The target is an HTH arsR-type domain-containing protein from Actinomycetes, possibly just one domain of it. The site is mostly helical, with some strand and loop, and mixes hydrophobic side chains with charged ones, chiefly acidic.

Target sequence: MADDLFKALADPTRRRILDELVERNGQTLFEICARLTTKHGLGLSRQAISQHLAVLEAAGLVHTRRQGRCKFHDLDTEPLEHIVTRWLRPEAPESTP

The binder is a nanobody, starting from: EVQLVESGGRLVRTGGSLRLSCAASGFTNGILGMGWFRQAPGKEREVVAAITRKIGTTWHADFVKGRFTISRDNAKNTVYLQMNSLKPEDTAVYYCAALSLRSVLEGVFEFDYWGQGTQVTVSS

Predicted starting complex, target first:
């Protein structure tokens, strides 16, 4: 669980995809690709972005829904809440495993 | 960005009750958790309570446990601090704060959005 999550976050492109979904949630692959190109100058193929989204989905950070012929990608931060709980309590930042 | 606006601070008597509210706006789908901090004159800011956004796991500082309760209303993007059995030492400016996904992605893991604060004064 934690290993998959941190591996999913290790890639800079995947972090930028998550930042994009924070700004505008519920996007198609085309929209994500277009906005990454426009905002960050990323020349990645649609296939490369699609593979990144699959990794994020496998980690639980992105969920998809279909509406008509379109597939929309939604951010889900819930998996991260399990690991950030100790930072919400700064006077006791370390807990026993 | 995210904006946090606190409200509800006022003067109350010792033993009284008060409820603080903090409304979040902007890019709120990236908020992982919210909390309440306080700072009395001449003292360092200290955490009072915190809550995770989706799961709702709560934490309360020992000095307020049993007296203060954090809660949330996700439909309104709002967190509350119910403050009971107030004491003069609870007098402080109370701040709302949020932990964002960006803070986690940058490896900082700190509350990175703050409200302006709301004054709570507890008289004898």
């Amino acid at each position: 669980m934690a290993d998959d999550l941190f591996k999913a976050l290790a890639d800079p492109t995947r972090r930028r995809i998550l930042d994009e979904l924070v700004e505008r949630n519920g996007q198609t692959l085309f929209e994500i690709c277009a906005r990454l190109t426009t905002k960050h100058g990323l020349g990645l193929s649609r296939q490369a972005i699609s593979q990144h989204l699959a990794v994020l989905e496998a980690a639980g950070l992105v969920h998809t829904r279909r509406q008509g012929r379109c597939k929309f990608h939604d951010l889900d931060t819930e998996p991260l809440e399990h690991i950030v709980t100790r930072w919400l309590r700064p006077e006791a930042p370390e807990s026993t495993p | 960005e995210v904006q946090l606006v606190e409200s509800g601070g006022r003067l109350v008597r010792t033993g009284g009750s008060l409820r603080l509210s903090c409304a979040a706006s902007g890019f709120t789908n990236g908020i992982l958790g919210m909390g309440w901090f306080r700072q009395a004159p001449g003292k360092e800011r200290e955490v009072v309570a915190a809550i995770t956004r989706k799961i709702g796991t709560t934490w309360h500082a020992d000095f307020v446990k049993g007296r203060f309760t954090i809660s949330r209303d996700n439909a309104k993007n709002t967190v509350y601090l119910q403050m009971n059995s107030l004491k003069p030492e609870d007098t402080a400016v109370y701040y709302c704060a949020a932990l964002s996904l960006r803070s986690v992605l940058e490896g900082v893991f700190e509350f990175d959005y703050w409200g302006q604060g709301t004054q709570v004064t507890v008289s004898s």

Numbering runs sequentially along each chain and follows no antibody scheme. Nothing here is measured: structures and outcomes alike come from a structure prediction model.

The first design pairs F27R in CDR1 with T57E in CDR2. F27 rests against target E23, while T57 has no steady partner. Predicted affinity falls. R27 and E57 form salt bridges with target E23 and R89, respectively, but binder T52 loses its hydrogen bond to target E81, which may outweigh them. The start remains the reference, the best design so far, on which new swaps are made.

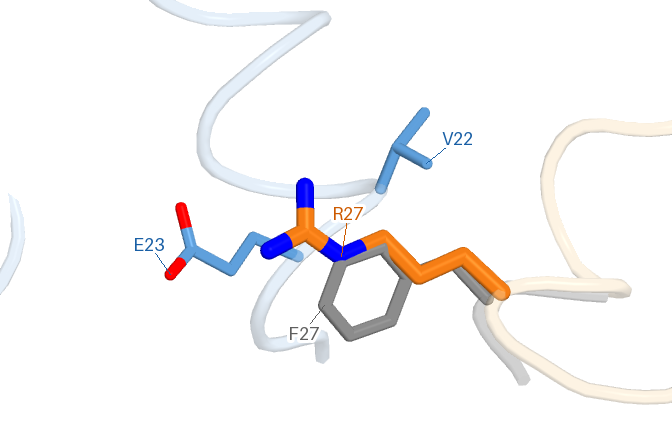
F27R beside target V22 and E23, with the old side chain gray, the new one orange and target residues blue. Here and below, any dashes link polar atoms that lie close in one sampled model; some don't hold up in repeat predictions, and the text doesn't count them.

Next come F27Y and G33A in CDR1, with V104I and F109P in CDR3. On the target, F27 meets E23, G33 has no steady contact, V104 grazes V84, and F109 covers V84 and W87. The set is predicted to strengthen binding and becomes the reference. Y27 adds a hydrogen bond to target E23, A33 and I104 make only light contacts, and P109 keeps target W87. The hydroxyl is a plausible contributor, though no swap is isolated.

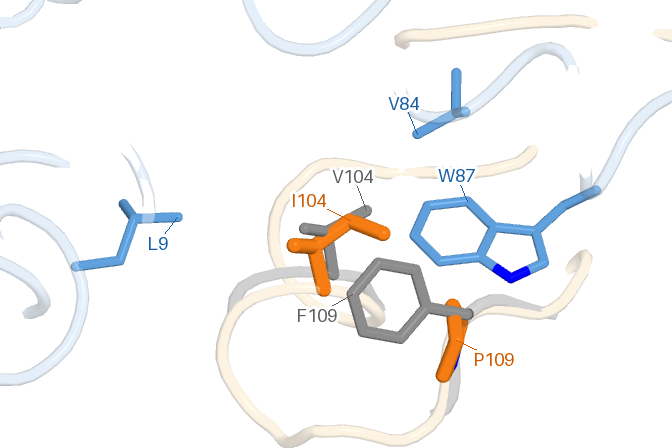
F109P and V104I with target L9, V84 and W87.

L32N replaces a CDR1 leucine lying against target T77 and L80, and L99I changes a CDR3 residue now without steady contact. Computed binding goes down. I99 reaches target V84 and W87, but N32 only skims its patch, and binder A50 and F111 lose target L88. A polar amide probably suits this largely nonpolar surface poorly.

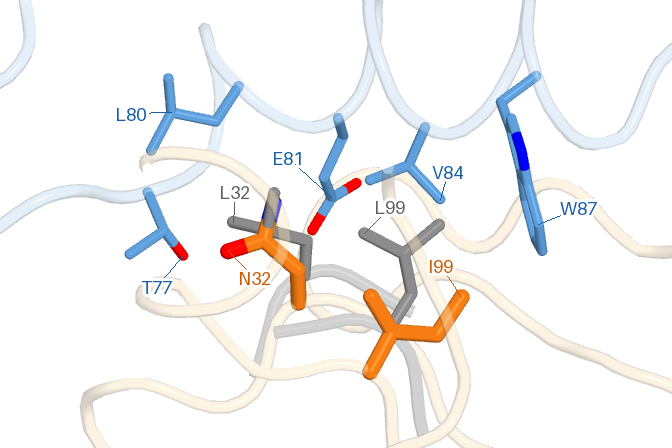
L32N and L99I with target T77, L80, E81, V84 and W87.

I55L alters a CDR2 residue that touches target E78, E81 and H82 and bonds to E81 through its backbone. Predicted affinity holds about level. Leucine keeps all those contacts, so the branching seems to matter little, and the reference stands.

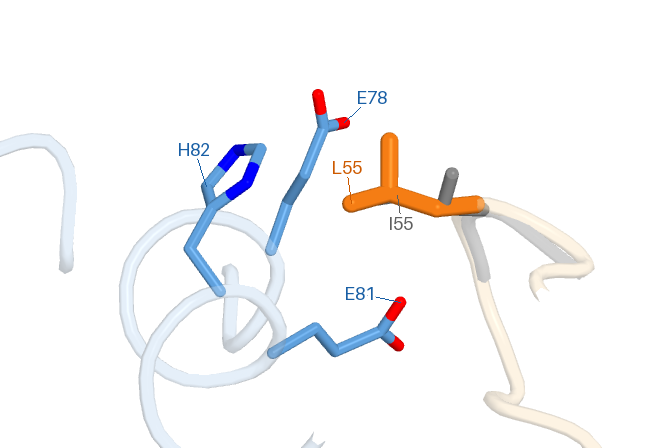
I55L beside target E78, E81 and H82.

E106L removes a CDR3 charge that has no steady target partner. Computed binding is essentially unchanged. Leucine finds no partner either, which likely explains the indifference, and it is not kept.

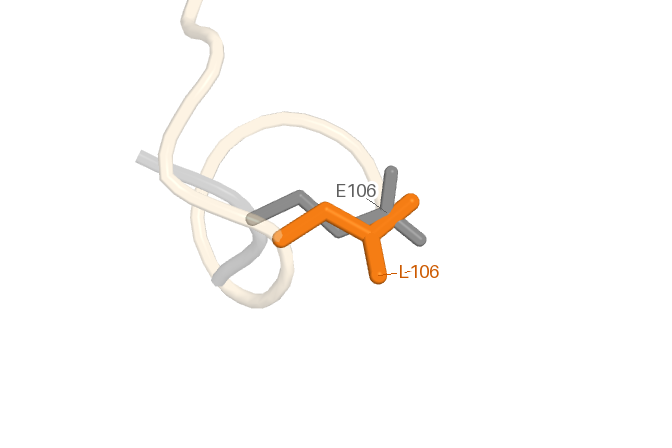
E106L, with no target residue close enough to draw.

R53I, K54R, T57S and P109L arrive together. The backbones of R53 and K54 bond to target E81, K54 forms a salt bridge with target D76, T57 brushes target T85, and P109 meets target W87. By the model, this design is about as likely to bind, and the reference stays. The backbone bonds survive, as bonds needing no particular side chain can. The salt bridge and binder T52's hydrogen bond disappear, and the contacts do not explain why that costs so little.

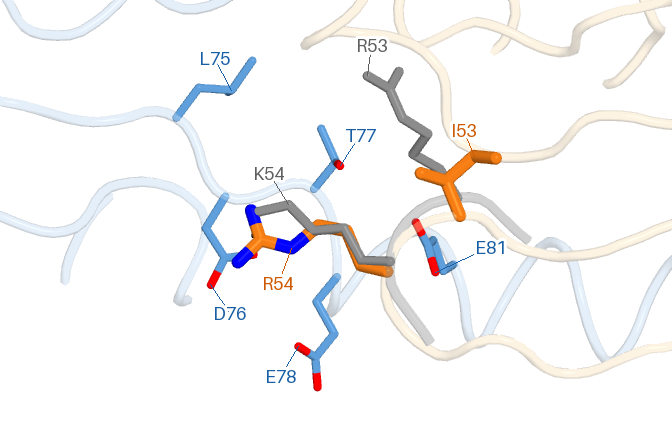
K54R and R53I with target L75, D76, T77, E78 and E81.

L99F puts a ring where the CDR3 leucine has no lasting hold on the target. The swap is predicted to stabilize the complex and is carried forward. F99 lies against target V84 and W87, although binder A50 loses its hold on target L88. The larger, flat side chain probably fills space beside the tryptophan.

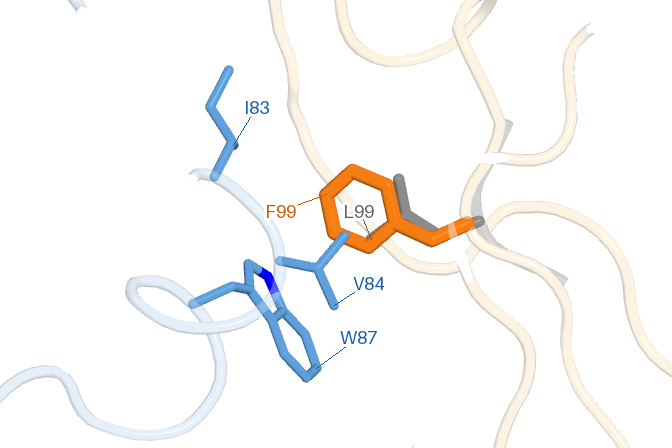
L99F with target I83, V84 and W87.

Another design combines T52N, R53S and W59Y in CDR2 with I104T. T52 and the R53 backbone hydrogen-bond to target E81; W59 lightly touches target L88 and R89, and I104 target L9 and L80. Predicted affinity falls sharply. The model cannot place the binder reliably, so there are no new contacts to explain the loss.

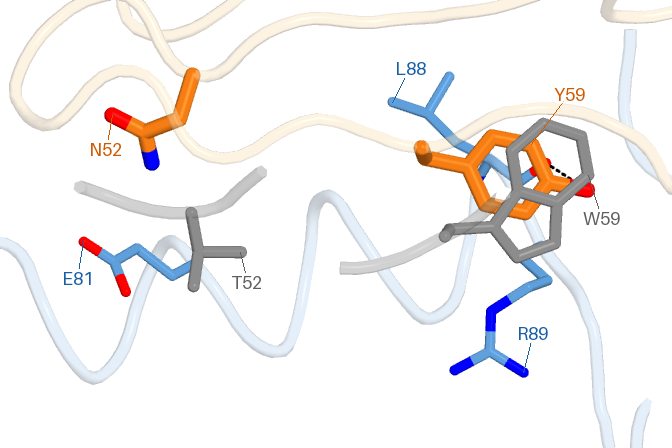
W59Y and T52N with target E81, L88 and R89.

A33R, A50S, E110I and F111V span all three CDRs. A33 grazes target V84, A50 grazes target L88, F111 leans on that same leucine, and E110 has no steady contact. The design is far less likely to bind, by the model. R33 reaches target V84, P90 and the L88 backbone, while V111 and I110 have no steady partner. Crowding in an arginine or losing the aromatic ring could each be responsible.

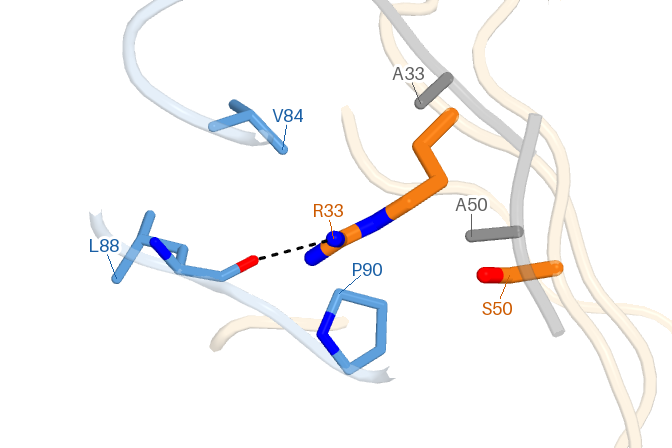
A33R and A50S with target V84, L88 and P90.

K54N changes the lysine paired with target D76, and L105D the CDR3 leucine lying against target R15 and L18. Computed binding drops steeply. N54 hydrogen-bonds to target E81, but the salt bridge goes, as does binder R53's backbone bond. D105 loses target L18 and sits near target D19, where like charges probably repel.

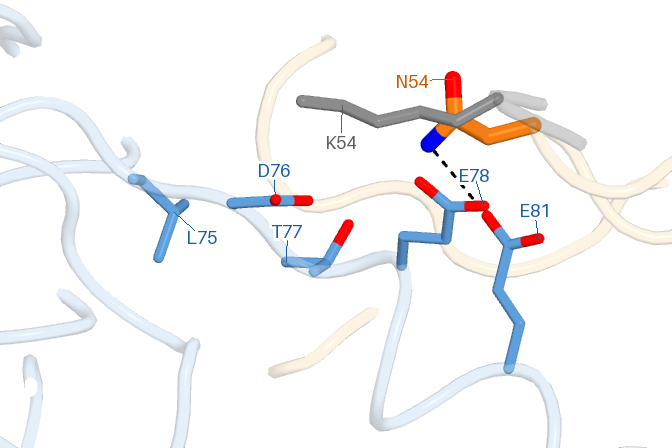
K54N with target L75, D76, T77, E78 and E81.

In CDR2, I55H comes with T57N. I55 contacts target E78, E81 and H82, while T57 has no steady partner. Predicted affinity rises, and both swaps join the reference. H55 keeps the backbone bond to target E81 and adds a hydrogen bond to target E78; elsewhere, binder N29 gains target N25 and binder A50 regains target L88. Since N57 makes no steady contact, a donor beside the glutamate is the likelier explanation, though it is not tested alone.

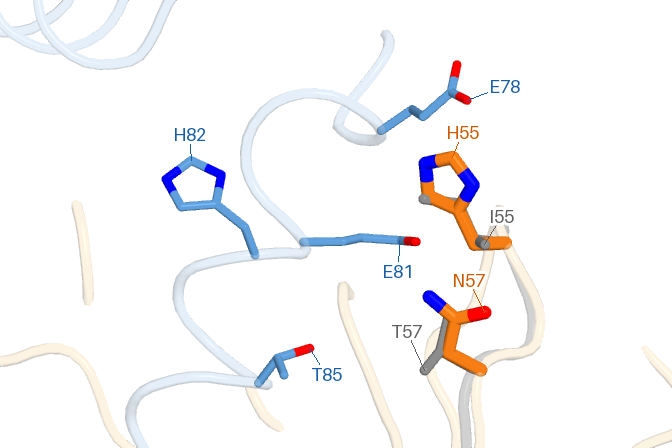
I55H and T57N with target E78, E81, H82 and T85.

N29L swaps the CDR1 residue that now rests on target N25. Computed binding hardly moves, and N29 stays. Leucine makes the same contact, suggesting that the amide is dispensable.

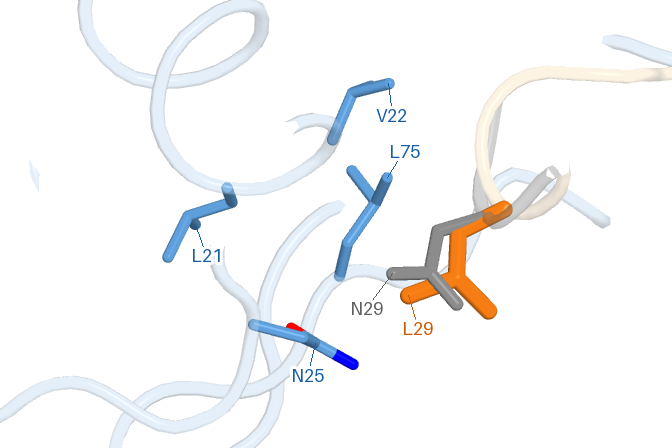
N29L with target L21, V22, N25 and L75.

F99Y adds a hydroxyl to the ring against target V84 and W87. It is predicted to weaken binding. Tyrosine keeps both contacts, but binder P109 loses target I83. The hydroxyl may be awkward to accommodate in these nonpolar surroundings.

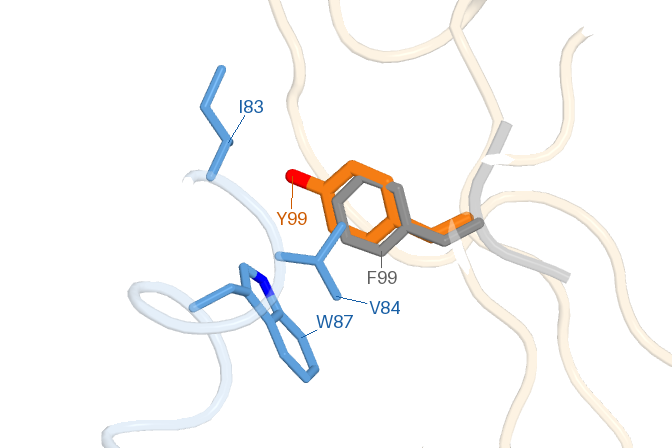
F99Y with target I83, V84 and W87.

Y27F, H55I and P109F restore starting residues, alongside V108R. Y27 and H55 hydrogen-bond to target E23 and E78; P109 touches target I83 and bonds through its backbone to target W87; V108 has no steady contact. The combination is predicted to destabilize the complex. F109 meets target F6 and W87 and R108 finds no partner, but those hydrogen bonds vanish, a likely source of the loss.

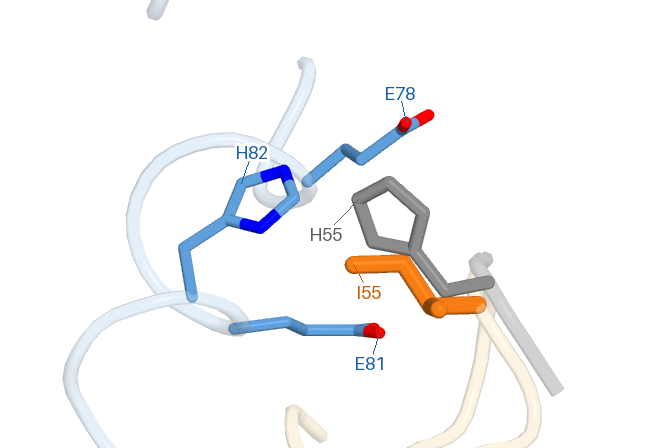
H55I with target E78, E81 and H82.

Y27F and H55I are then made by themselves, again replacing the partners of target E23 and E78. Predicted affinity falls, and the binder shifts on the target. Both residues still touch their glutamates, but without side-chain hydrogen bonds. That supports the value of these donors as a pair, without dividing the credit.

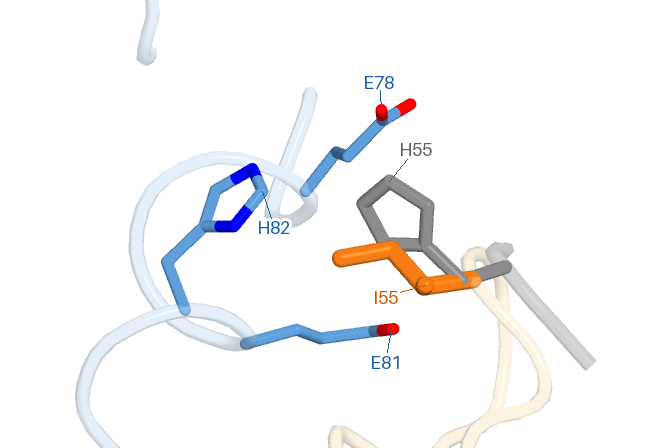
H55I beside target E78, E81 and H82.

E110F replaces a CDR3 glutamate that just brushes target W87. By the model, the design is less likely to bind. F110 makes fuller contact with the tryptophan, so the contacts do not account for the result.

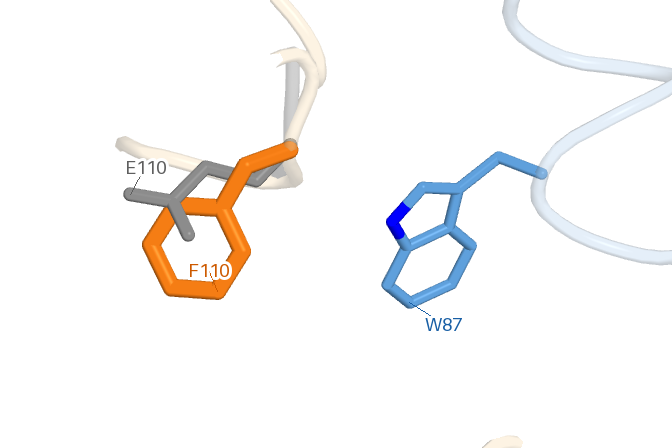
E110F beside target W87.

I104Y and L105F enlarge neighbouring CDR3 residues, the first against target L80 and I83, the second against target R15 and L18. They are predicted to weaken binding greatly. The rings keep those partners and add target L9 and D19, but binder L101 loses target L75. The extra bulk may displace the loop.

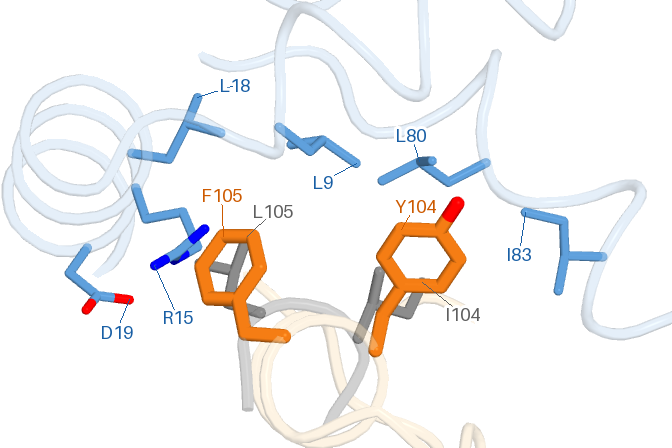
L105F and I104Y with target L9, R15, L18, D19, L80 and I83.

N29G and I104S shrink the residues touching target N25 and target L80 and I83, respectively. Computed binding goes down a long way. G29 only grazes target L75 and T77, S104 keeps just a trace of target I83, and binder E106 ends up near the like-charged target D19. Lost hydrophobic contact and repulsion may both contribute, as may glycine's flexibility.

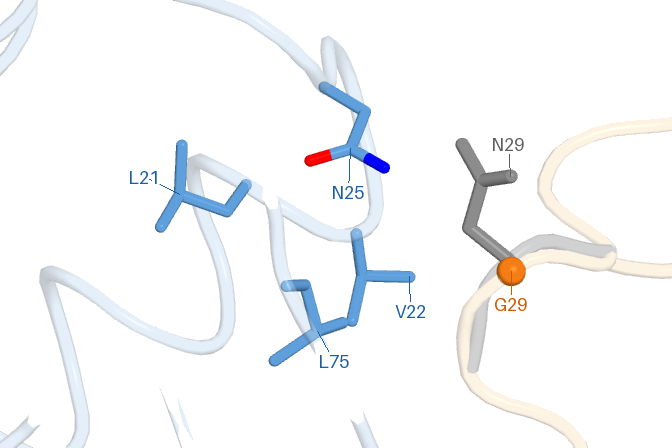
N29G with target L21, V22, N25 and L75.

L105D, now alone, replaces the leucine against target R15 and L18. Predicted affinity falls sharply. Aspartate still touches target R15, but again loses L18 and lies close to D19. This swap suffices for a large loss, probably by trading hydrophobic contact for charge repulsion.

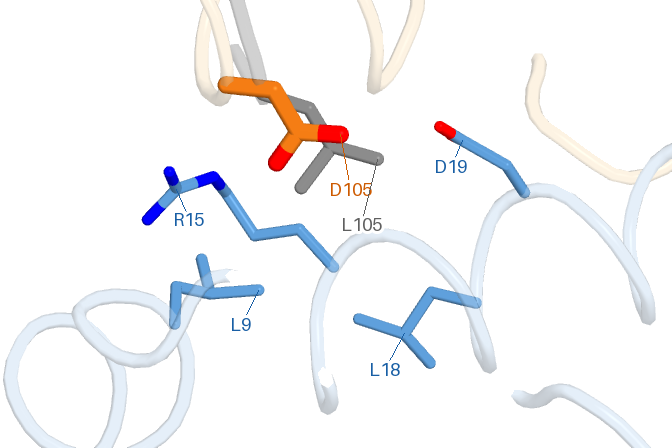
L105D with target L9, R15, L18 and D19.

The best design carries F27Y, G33A, I55H, T57N, L99F, V104I and F109P. It is predicted to bind far better than the start, and its interface is modelled with confidence.

Its sequence is: EVQLVESGGRLVRTGGSLRLSCAASGYTNGILAMGWFRQAPGKEREVVAAITRKHGNTWHADFVKGRFTISRDNAKNTVYLQMNSLKPEDTAVYYCAAFSLRSILEGVPEFDYWGQGTQVTVSS

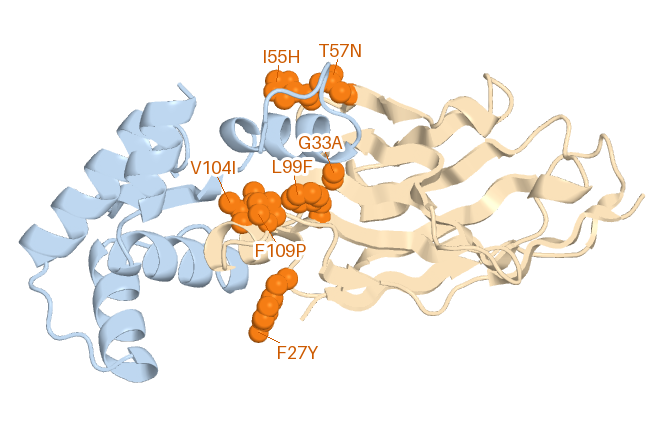
The final complex, target pale blue and binder pale orange, with side chains that differ from the start as orange spheres.

The predictions favor a binder that covers this target's hydrophobic surface with well-fitted nonpolar side chains. That means phenylalanine at 99 against target V84 and W87, and leucine at 105 against target R15 and L18. Combined swaps also point to leucine at 32 and isoleucine at 104 around target L80, with proline accommodated at 109. Along the acidic edge, they favor hydrogen-bond donors: binder Y27 and H55 for target E23 and E78, and binder T52 and the backbone of 53 to 55 for target E81. They disfavor aspartate at 105, tyrosine at 99, phenylalanine at 110, and aromatic rings at 104 and 105 together. Added contacts or salt bridges do not reliably raise predicted affinity, especially when existing ones are lost in exchange.